# Editing a minibinder against a putative NAD(P)H nitroreductase

This site on a putative NAD(P)H nitroreductase asks a binder to cover nonpolar side chains while accommodating nearby charges of both signs. All structures and binding effects here are computed, and none has been tested experimentally.

Target sequence: MKAEELLTTRSSMPRLNEPGPTQEQLELIQAAAVRAPDHMGLAPYQFILFQGKERQVLADVYQQAARLNDFSETVVEQAGQLPFRAPLVIASCLRLQDHKKVPRDEQLCTVACATHGMQQAAFAQGIGAIWRTGWMAEDDFIKEQLGLSVDDAIVGFLYVGTPAVPTPVKPQKDPSPFFINGNDLVLD

Starting binder, 66 residues: NIEYELDFLLANFIANLQFAIKKALKENPGLGPEERRKMARKILAEEMPAFQADFDELLEELEAAQ

Folding the sequences together gives this model.
């Protein structure tokens, strides 16, 4: 795949089967993550891999968090099934670094770029991926169980595996409404 | 199958909605009933577009799997 094609066609795939990435494929995904722009080289991330039996660890955490939120038994049961929807789940986390010049928002952006880098590396190799968030990424119990402090964050859970069907081709979005020339600014 | 995938989408939507409302009530413990309902409606309005997008994506995936 050409780099230009990757950058303009990368798409999420929520239907994921075995096998997960090979060790060589996973190494490329990991290498892409740490290429994220990182002001002052803080490396403000922690990636946690759940594959095979390790997905049960995450399932138990999700299920207990759902119980602590007083969700229905249907939601509690479904929460415990989520990590098994892919052969590999990566928790992509901000590990906040104390630095006078690099605020939390910049460090959060670094982790988001790392997560997107992993999505691109997966897609480039024909591997399906989808970046999921929602209440599981905001829940304090889940953060604590993943070894995160209150000021840290779960940026998302990246589900990775073999696409169950050909990845859908999404329509190209027109970028023109989002780009303006500097001369068009209304400056006071 | 579509029923199984729809069940996951619905469970996820319900959980996200419940979590957001519960968090907002916890952060605003003094709200009266009308203010609570207004806040719940606002949160629902914020969650519905994401659910619609997820549902549309599911339909597109099923079409591609033909």
């Amino acid at each position: 795949m050409k780099a230009e094609e990757l950058l303009t066609t990368r798409s999420s795939m929520p239907r994921l089967n075995e096998p997960g990435p090979t060790q060589e494929q996973l190494e490329l995904i990991q290498a892409a993550a740490v290429r994220a722009p990182d002001h002052m080289g803080l490396a403000p991330y922690q990636f946690i891999l759940f594959q095979g039996k390790e997905r049960q660890v995450l399932a138990d955490v999700y299920q207990q968090a759902a119980r602590l939120n007083d969700f229905s038994e249907t939601v509690v049961e479904q929460a415990g099934q989520l990590p098994f929807r892919a052969p590999l789940v990566i928790a992509s986390c901000l590990r906040l670094q104390d630095h006078k010049k690099v605020p939390r928002d910049e460090q959060l952006c670094t982790v988001a770029c790392a997560t997107h880098g992993m999505q691109q590396a997966a897609f480039a190799q024909g591997i399906g991926a989808i970046w999921r968030t929602g209440w599981m990424a905001e829940d304090d119990f889940i953060k604590e169980q993943l070894g995160l402090s209150v000021d840290d964050a779960i940026v998302g859970f990246l589900y990775v595996g073999t696409p169950a069907v050909p990845t859908p081709v999404k329509p190209q979005k027109d970028p023109s409404p989002f780009f303006i020339n500097g001369n068009d600014l209304v400056l006071d | 199958n579509i029923e199984y995938e729809l069940d996951f989408l619905l469970a996820n939507f319900i959980a996200n909605l419940q979590f957001a409302i519960k968090k907002a009530l916890k952060e605003n413990p003094g709200l009266g009933p009308e203010e609570r309902r207004k806040m719940a409606r606002k949160i629902l309005a914020e969650e519905m577009p994401a659910f619609q997008a997820d549902f549309d994506e599911l339909l597109e995936e099923l079409e591609a799997a033909q």

Binder helix 1 runs past target Phe71, Leu82 and Trp135, while helix 2 faces target Arg15 and Lys170. Each mutant is compared with the baseline, the best design so far.

## Y4W+A15Q+F19M

Binder Tyr4 has no steady contact. Its Ala15 and Phe19 both rest on target Phe71 and Trp135, with Phe19 also reaching Asn69, Glu138 and Asp139. The edits are predicted to weaken binding greatly. No reliable pose emerges. Crowding at position 15 or losing the ring at 19 could be responsible.

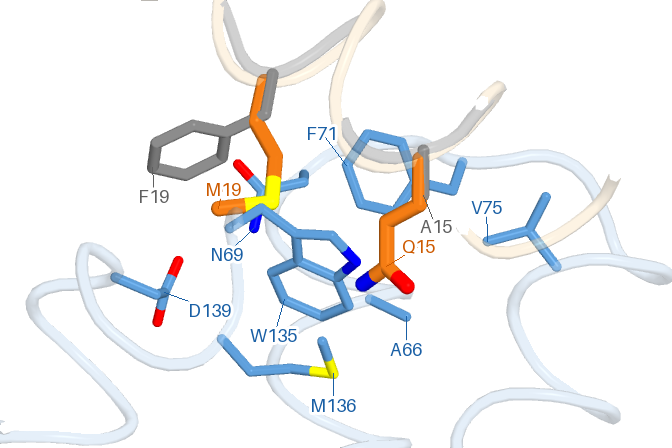
F19M and A15Q overlaid on the earlier pose near target Phe71 and Trp135, with old side chains gray, new ones orange and target residues blue. The close-ups each come from a single predicted structure, whose polar contacts are dashed; some don't hold up in repeat predictions, and the text doesn't count them.

## A15S+Q18E+K22E

Binder Ala15 and Gln18 touch target Phe71, while binder Lys22 pairs with target Asp70 and hydrogen-bonds to the Asn69 backbone. We'd expect binding far weaker than the baseline's. The pose is uncertain, but glutamate at 22 would plausibly repel Asp70 and cannot donate that hydrogen bond.

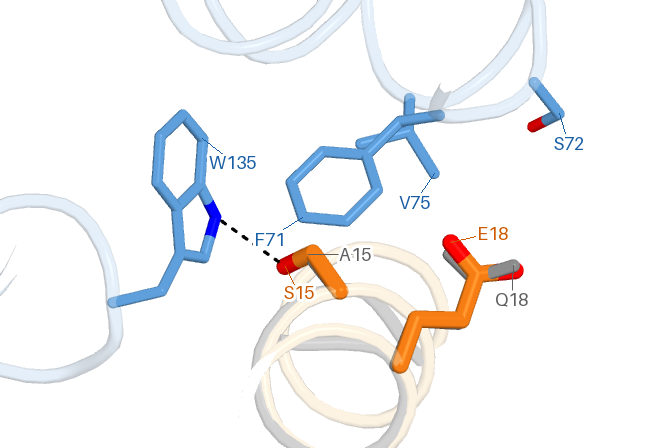
A15S and Q18E near target Phe71 and Trp135.

## L58A+E61I+A65L

Binder Leu58 grazes target Arg15, binder Glu61 forms a salt bridge with it, and binder Ala65 has no steady partner. The flag here is a possible no-op for affinity. Ala58 makes no steady contact, Ile61 meets target Pro14 and Arg15, and Leu65 covers target Ala164 and Val165. New packing may just offset the lost bridge.

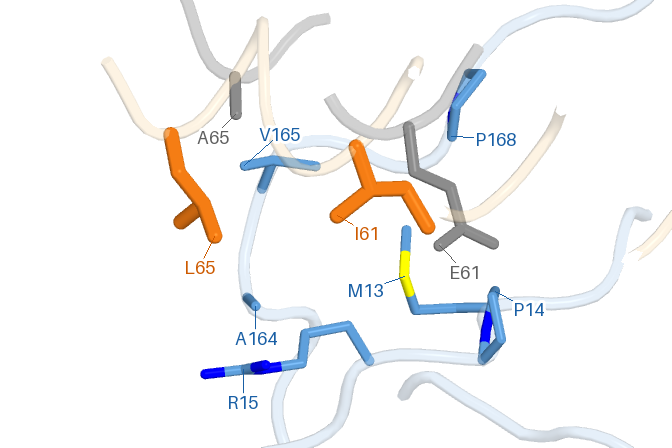
E61I and A65L near target Pro14, Arg15, Ala164 and Val165.

## D7E+F19Y+K22R

Binder Asp7 brushes target Gln78, binder Phe19 lies against target Phe71 and Trp135, and binder Lys22 engages target Asn69 and Asp70. Put simply, the mutant is predicted to stick about as before. Tyr19 keeps the aromatic packing and hydrogen-bonds to the target's Glu138 backbone. Arg22 keeps Asn69 but trades Asp70 for Phe71. These conservative swaps appear to balance out.

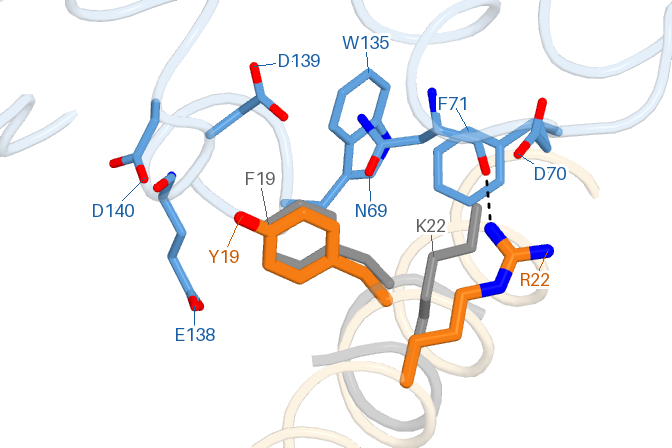
F19Y and K22R near target Asn69, Asp70, Phe71, Trp135 and Glu138.

## F8Q+A15F+F19V

Binder Phe8 sits against target Gln81, Leu82 and Arg85, and binder Ala15 and Phe19 share target Phe71 and Trp135. As modeled, this mutant badly underperforms the baseline in binding. It has no dependable pose. Removing two rings and forcing another into an alanine's space probably spoils the fit.

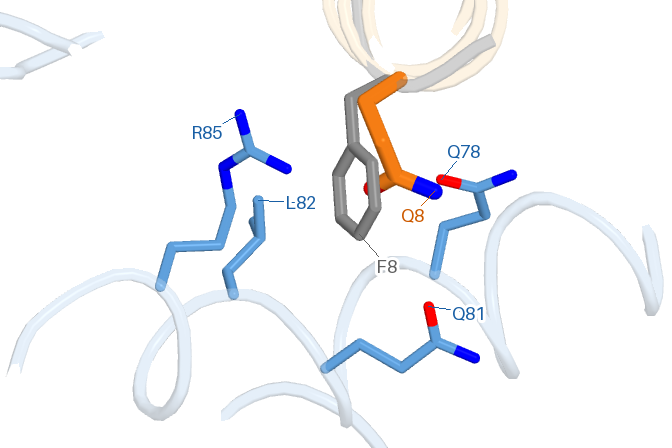
F8Q overlaid on the earlier pose near target Gln81, Leu82 and Arg85.

## E61I+A65L

Binder Glu61 pairs with target Arg15, and binder Ala65 lacks a steady contact. For predicted binding, this is likely a wash. Ile61 again meets target Pro14 and Arg15, and Leu65 meets target Ala164 and Val165. The match with L58A+E61I+A65L suggests that Leu58 contributes little.

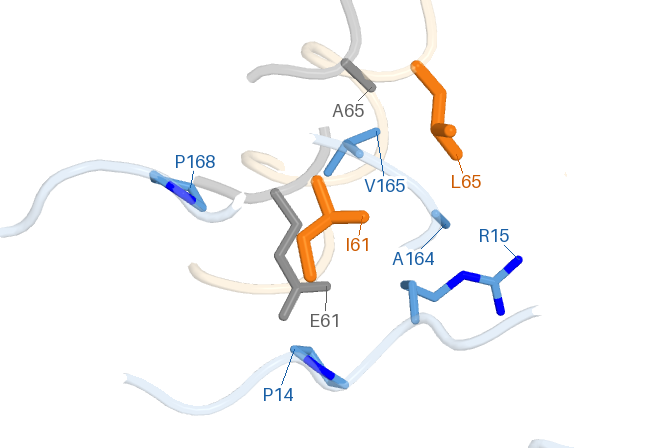
E61I and A65L beside target Pro14, Arg15, Ala164 and Val165.

## F8H+L58V+A65S

Binder Phe8 covers target Gln81, Leu82 and Arg85, while binder Leu58 and Ala65 have little or no contact. The edits are predicted to weaken binding. The pose is unresolved, but the smaller, more polar histidine is the likeliest cause, since only Phe8 had substantial packing to lose.

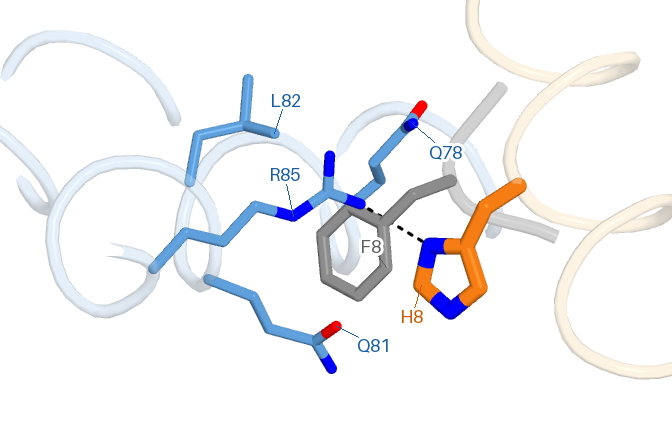
F8H near target Gln81, Leu82 and Arg85.

## Y4R+E61I+L62E

Binder Tyr4 and Leu62 have no steady partners, and binder Glu61 pairs with target Arg15. We'd expect stronger binding than the baseline's, so this mutant replaces it. Ile61 nestles against target Met13, Pro14, Arg15 and Pro168, while Glu62 takes over the Arg15 bridge. Unlike the earlier E61I mutants, this one adds packing and keeps a helix 2 charge partner for Arg15, which may explain the gain. Arg4 only grazes target Gln81.

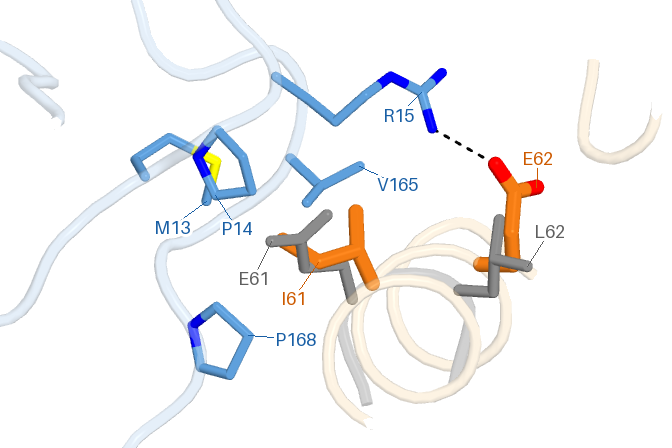
E61I and L62E near target Met13, Pro14, Arg15 and Pro168.

## E5A+A11L+N16L

Binder Glu5 bridges target Arg15 and Arg85, binder Ala11 touches target Gln78, and binder Asn16 hydrogen-bonds to the target's Trp135 backbone. The flag is a possible large affinity loss. No trustworthy pose results. The new side chains cannot make those polar links, and Leu11 may also crowd the interface.

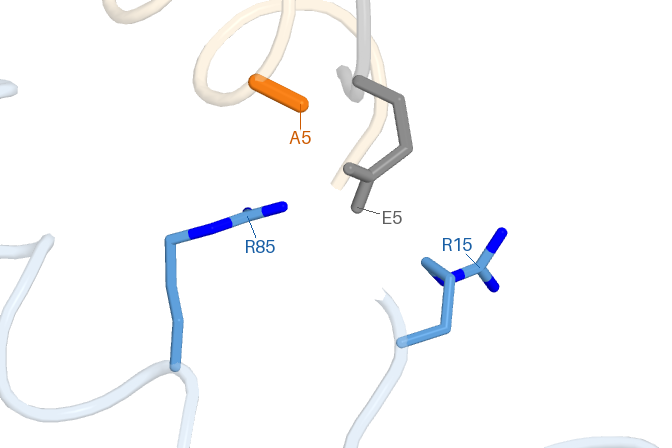
E5A overlaid on the earlier pose near target Arg15 and Arg85.

## F19M+K23R+I61G

Binder Phe19 packs against target Phe71 and Trp135, binder Lys23 pairs with target Glu138, and binder Ile61 covers the target's Met13–Arg15 loop. Put simply, the mutant is predicted to stick far less tightly. Its placement is uncertain. Arginine preserves the charge, so lost packing at 19 and 61 seems the likelier cause.

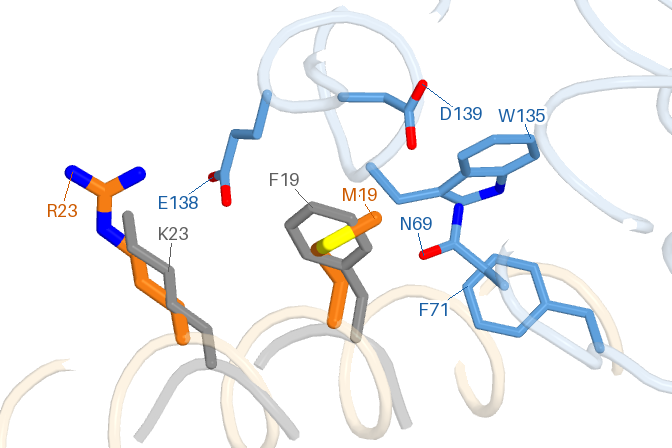
F19M and K23R near target Phe71, Trp135 and Glu138.

## E5V+N16M+E60Q

Binder Glu5 pairs with target Arg15 and Arg85, binder Asn16 bonds to target Trp135, and binder Glu60 touches target Pro168. This mutant falls far short of the baseline in predicted binding. No pose is convincing. Nonpolar residues again replace both Glu5 and Asn16, suggesting that at least one of their polar links matters.

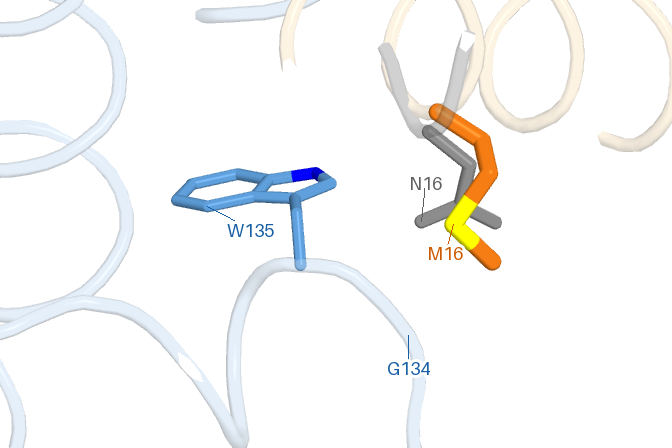
N16M near target Gly134 and Trp135.

## E5D+F8L+E60K

Binder Glu5 bridges target Arg15 and Arg85, binder Phe8 spans target Gln78, Gln81, Leu82 and Arg85, and binder Glu60 meets target Pro168. This is likely a major setback for predicted binding. Asp5 keeps both bridges but no longer packs against Arg15, Leu8 loses Gln81 and Leu82, and Lys60 loses Pro168. The salt bridges apparently cannot make up for thinner packing.

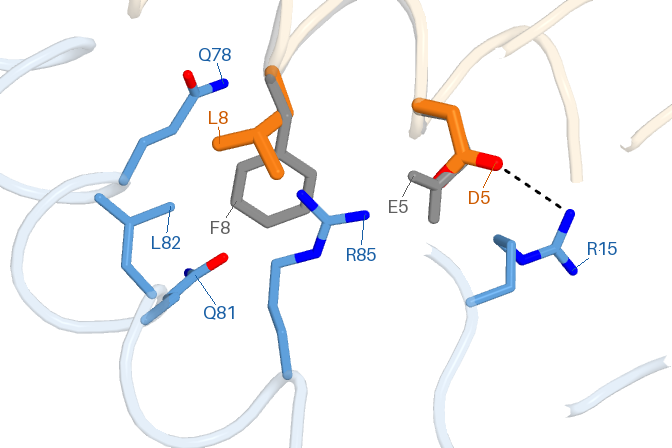
F8L and E5D near target Arg15, Gln81, Leu82 and Arg85.

## A64L+A65L

Binder Ala64 and Ala65 both just reach target Val165. The edits are predicted to strengthen binding, and they carry forward. Both leucines pack against Val165, and Leu65 also covers target Ala164, plausibly burying more nonpolar surface. A65L appeared earlier without a net gain, so the benefit may depend on Leu64 or the changed baseline.

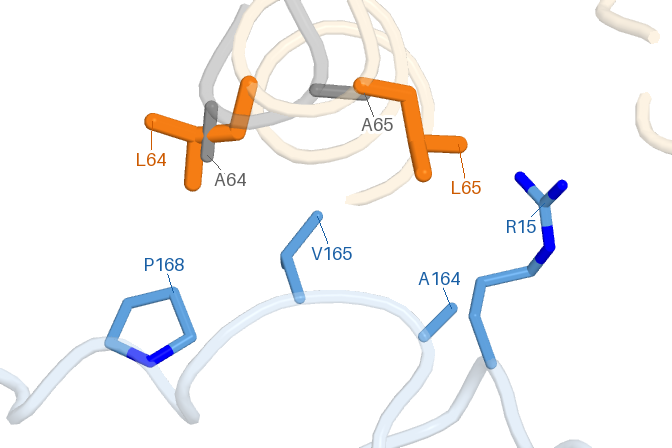
A64L and A65L near target Ala164 and Val165.

## N12D+I14E+K22R

Binder Asn12 skims target Leu82, binder Ile14 skims target Val75, and binder Lys22 bonds to the target's Asn69 backbone. We'd expect stronger binding, making this the new baseline. Glu14 hydrogen-bonds to target Ser72 and rests on Val75, which binder Ala15 now also touches. Asp12 grazes target Met136, Arg22 keeps the backbone bond, and binder Phe19 loses target Asp139. Glu14 offers the clearest explanation, though it is never tested alone.

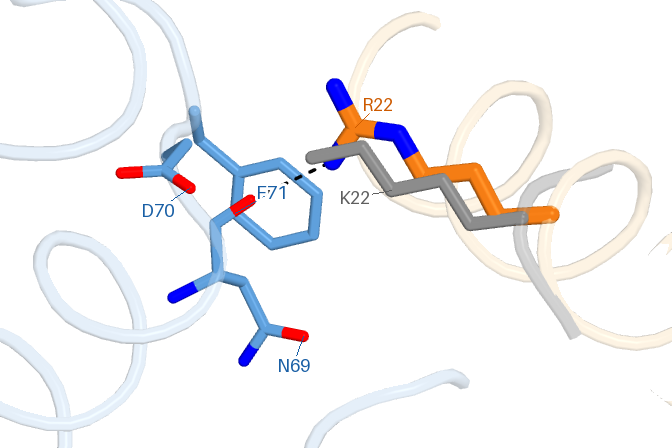
K22R near target Asn69, Asp70 and Phe71.

## R41Q+A45D+P49A

Binder Arg41, Ala45 and Pro49 lie in helix 2 without steady target contacts. The flag is a possible affinity gain, and the edits are kept. The replacements make no steady contacts either, although binder Phe19 regains target Asp139. The interface offers little explanation, but removing a proline may steady the helix.

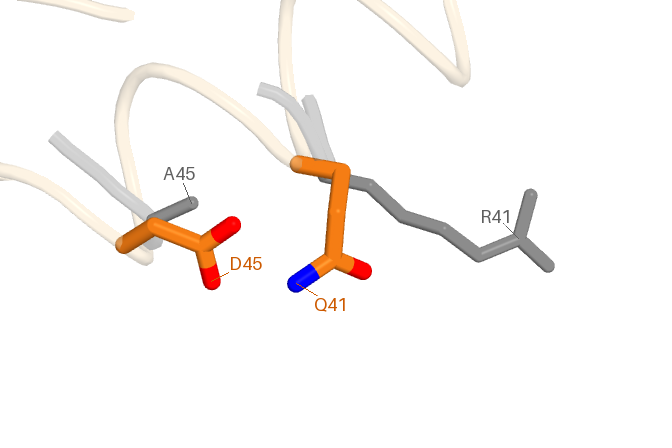
R41Q and A45D, with no target residue close enough to draw.

## L9I+L58A

Binder Leu9 has no steady partner, and binder Leu58 only brushes target Arg15. Put simply, the mutant is predicted to stick much as before, so the baseline stays. Neither replacement holds a contact, consistent with both positions being peripheral.

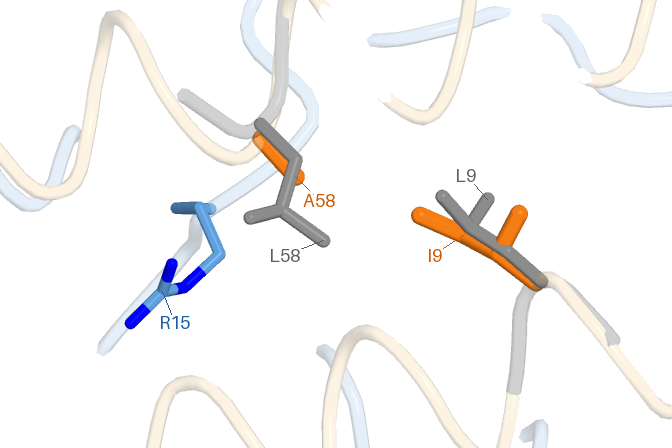
L9I and L58A, with target Arg15.

## The final design

The best design carries Y4R+N12D+I14E+K22R+R41Q+A45D+P49A+E61I+L62E+A64L+A65L. It has a confidently modeled interface and is predicted to bind far better than the starting binder.

Final sequence: NIERELDFLLADFEANLQFAIRKALKENPGLGPEERRKMAQKILDEEMAAFQADFDELLEIEELLQ

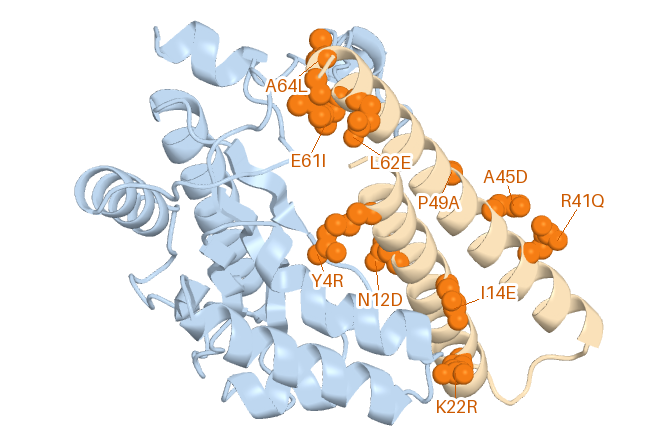
The final complex, with the target pale blue, the binder pale orange and side chains that differ from the start as orange spheres.

## What this target wants

On binder helix 1, the predictions favor phenylalanine at 8 against target Leu82 and Arg85, and alanine at 15 with phenylalanine or tyrosine at 19 against target Phe71 and Trp135. Polar links surround this packing: binder Glu5 to target Arg15 and Arg85, Glu14 to Ser72, Asn16 to the Trp135 backbone, lysine or arginine at 22 to the Asn69 backbone, and Lys23 to Glu138.

On helix 2, they favor binder Ile61 against target Pro14, paired with binder Glu62 for target Arg15, and leucines at 64 and 65 over target Val165. Binder Glu57 keeps its bridge to target Lys170.

The predictions disfavor mutants that shrink the rings at binder positions 8 or 19, enlarge Ala15, make positions 5 and 16 nonpolar, or put an acid at 22. Because every mutant combines edits, these position-by-position preferences remain inferences.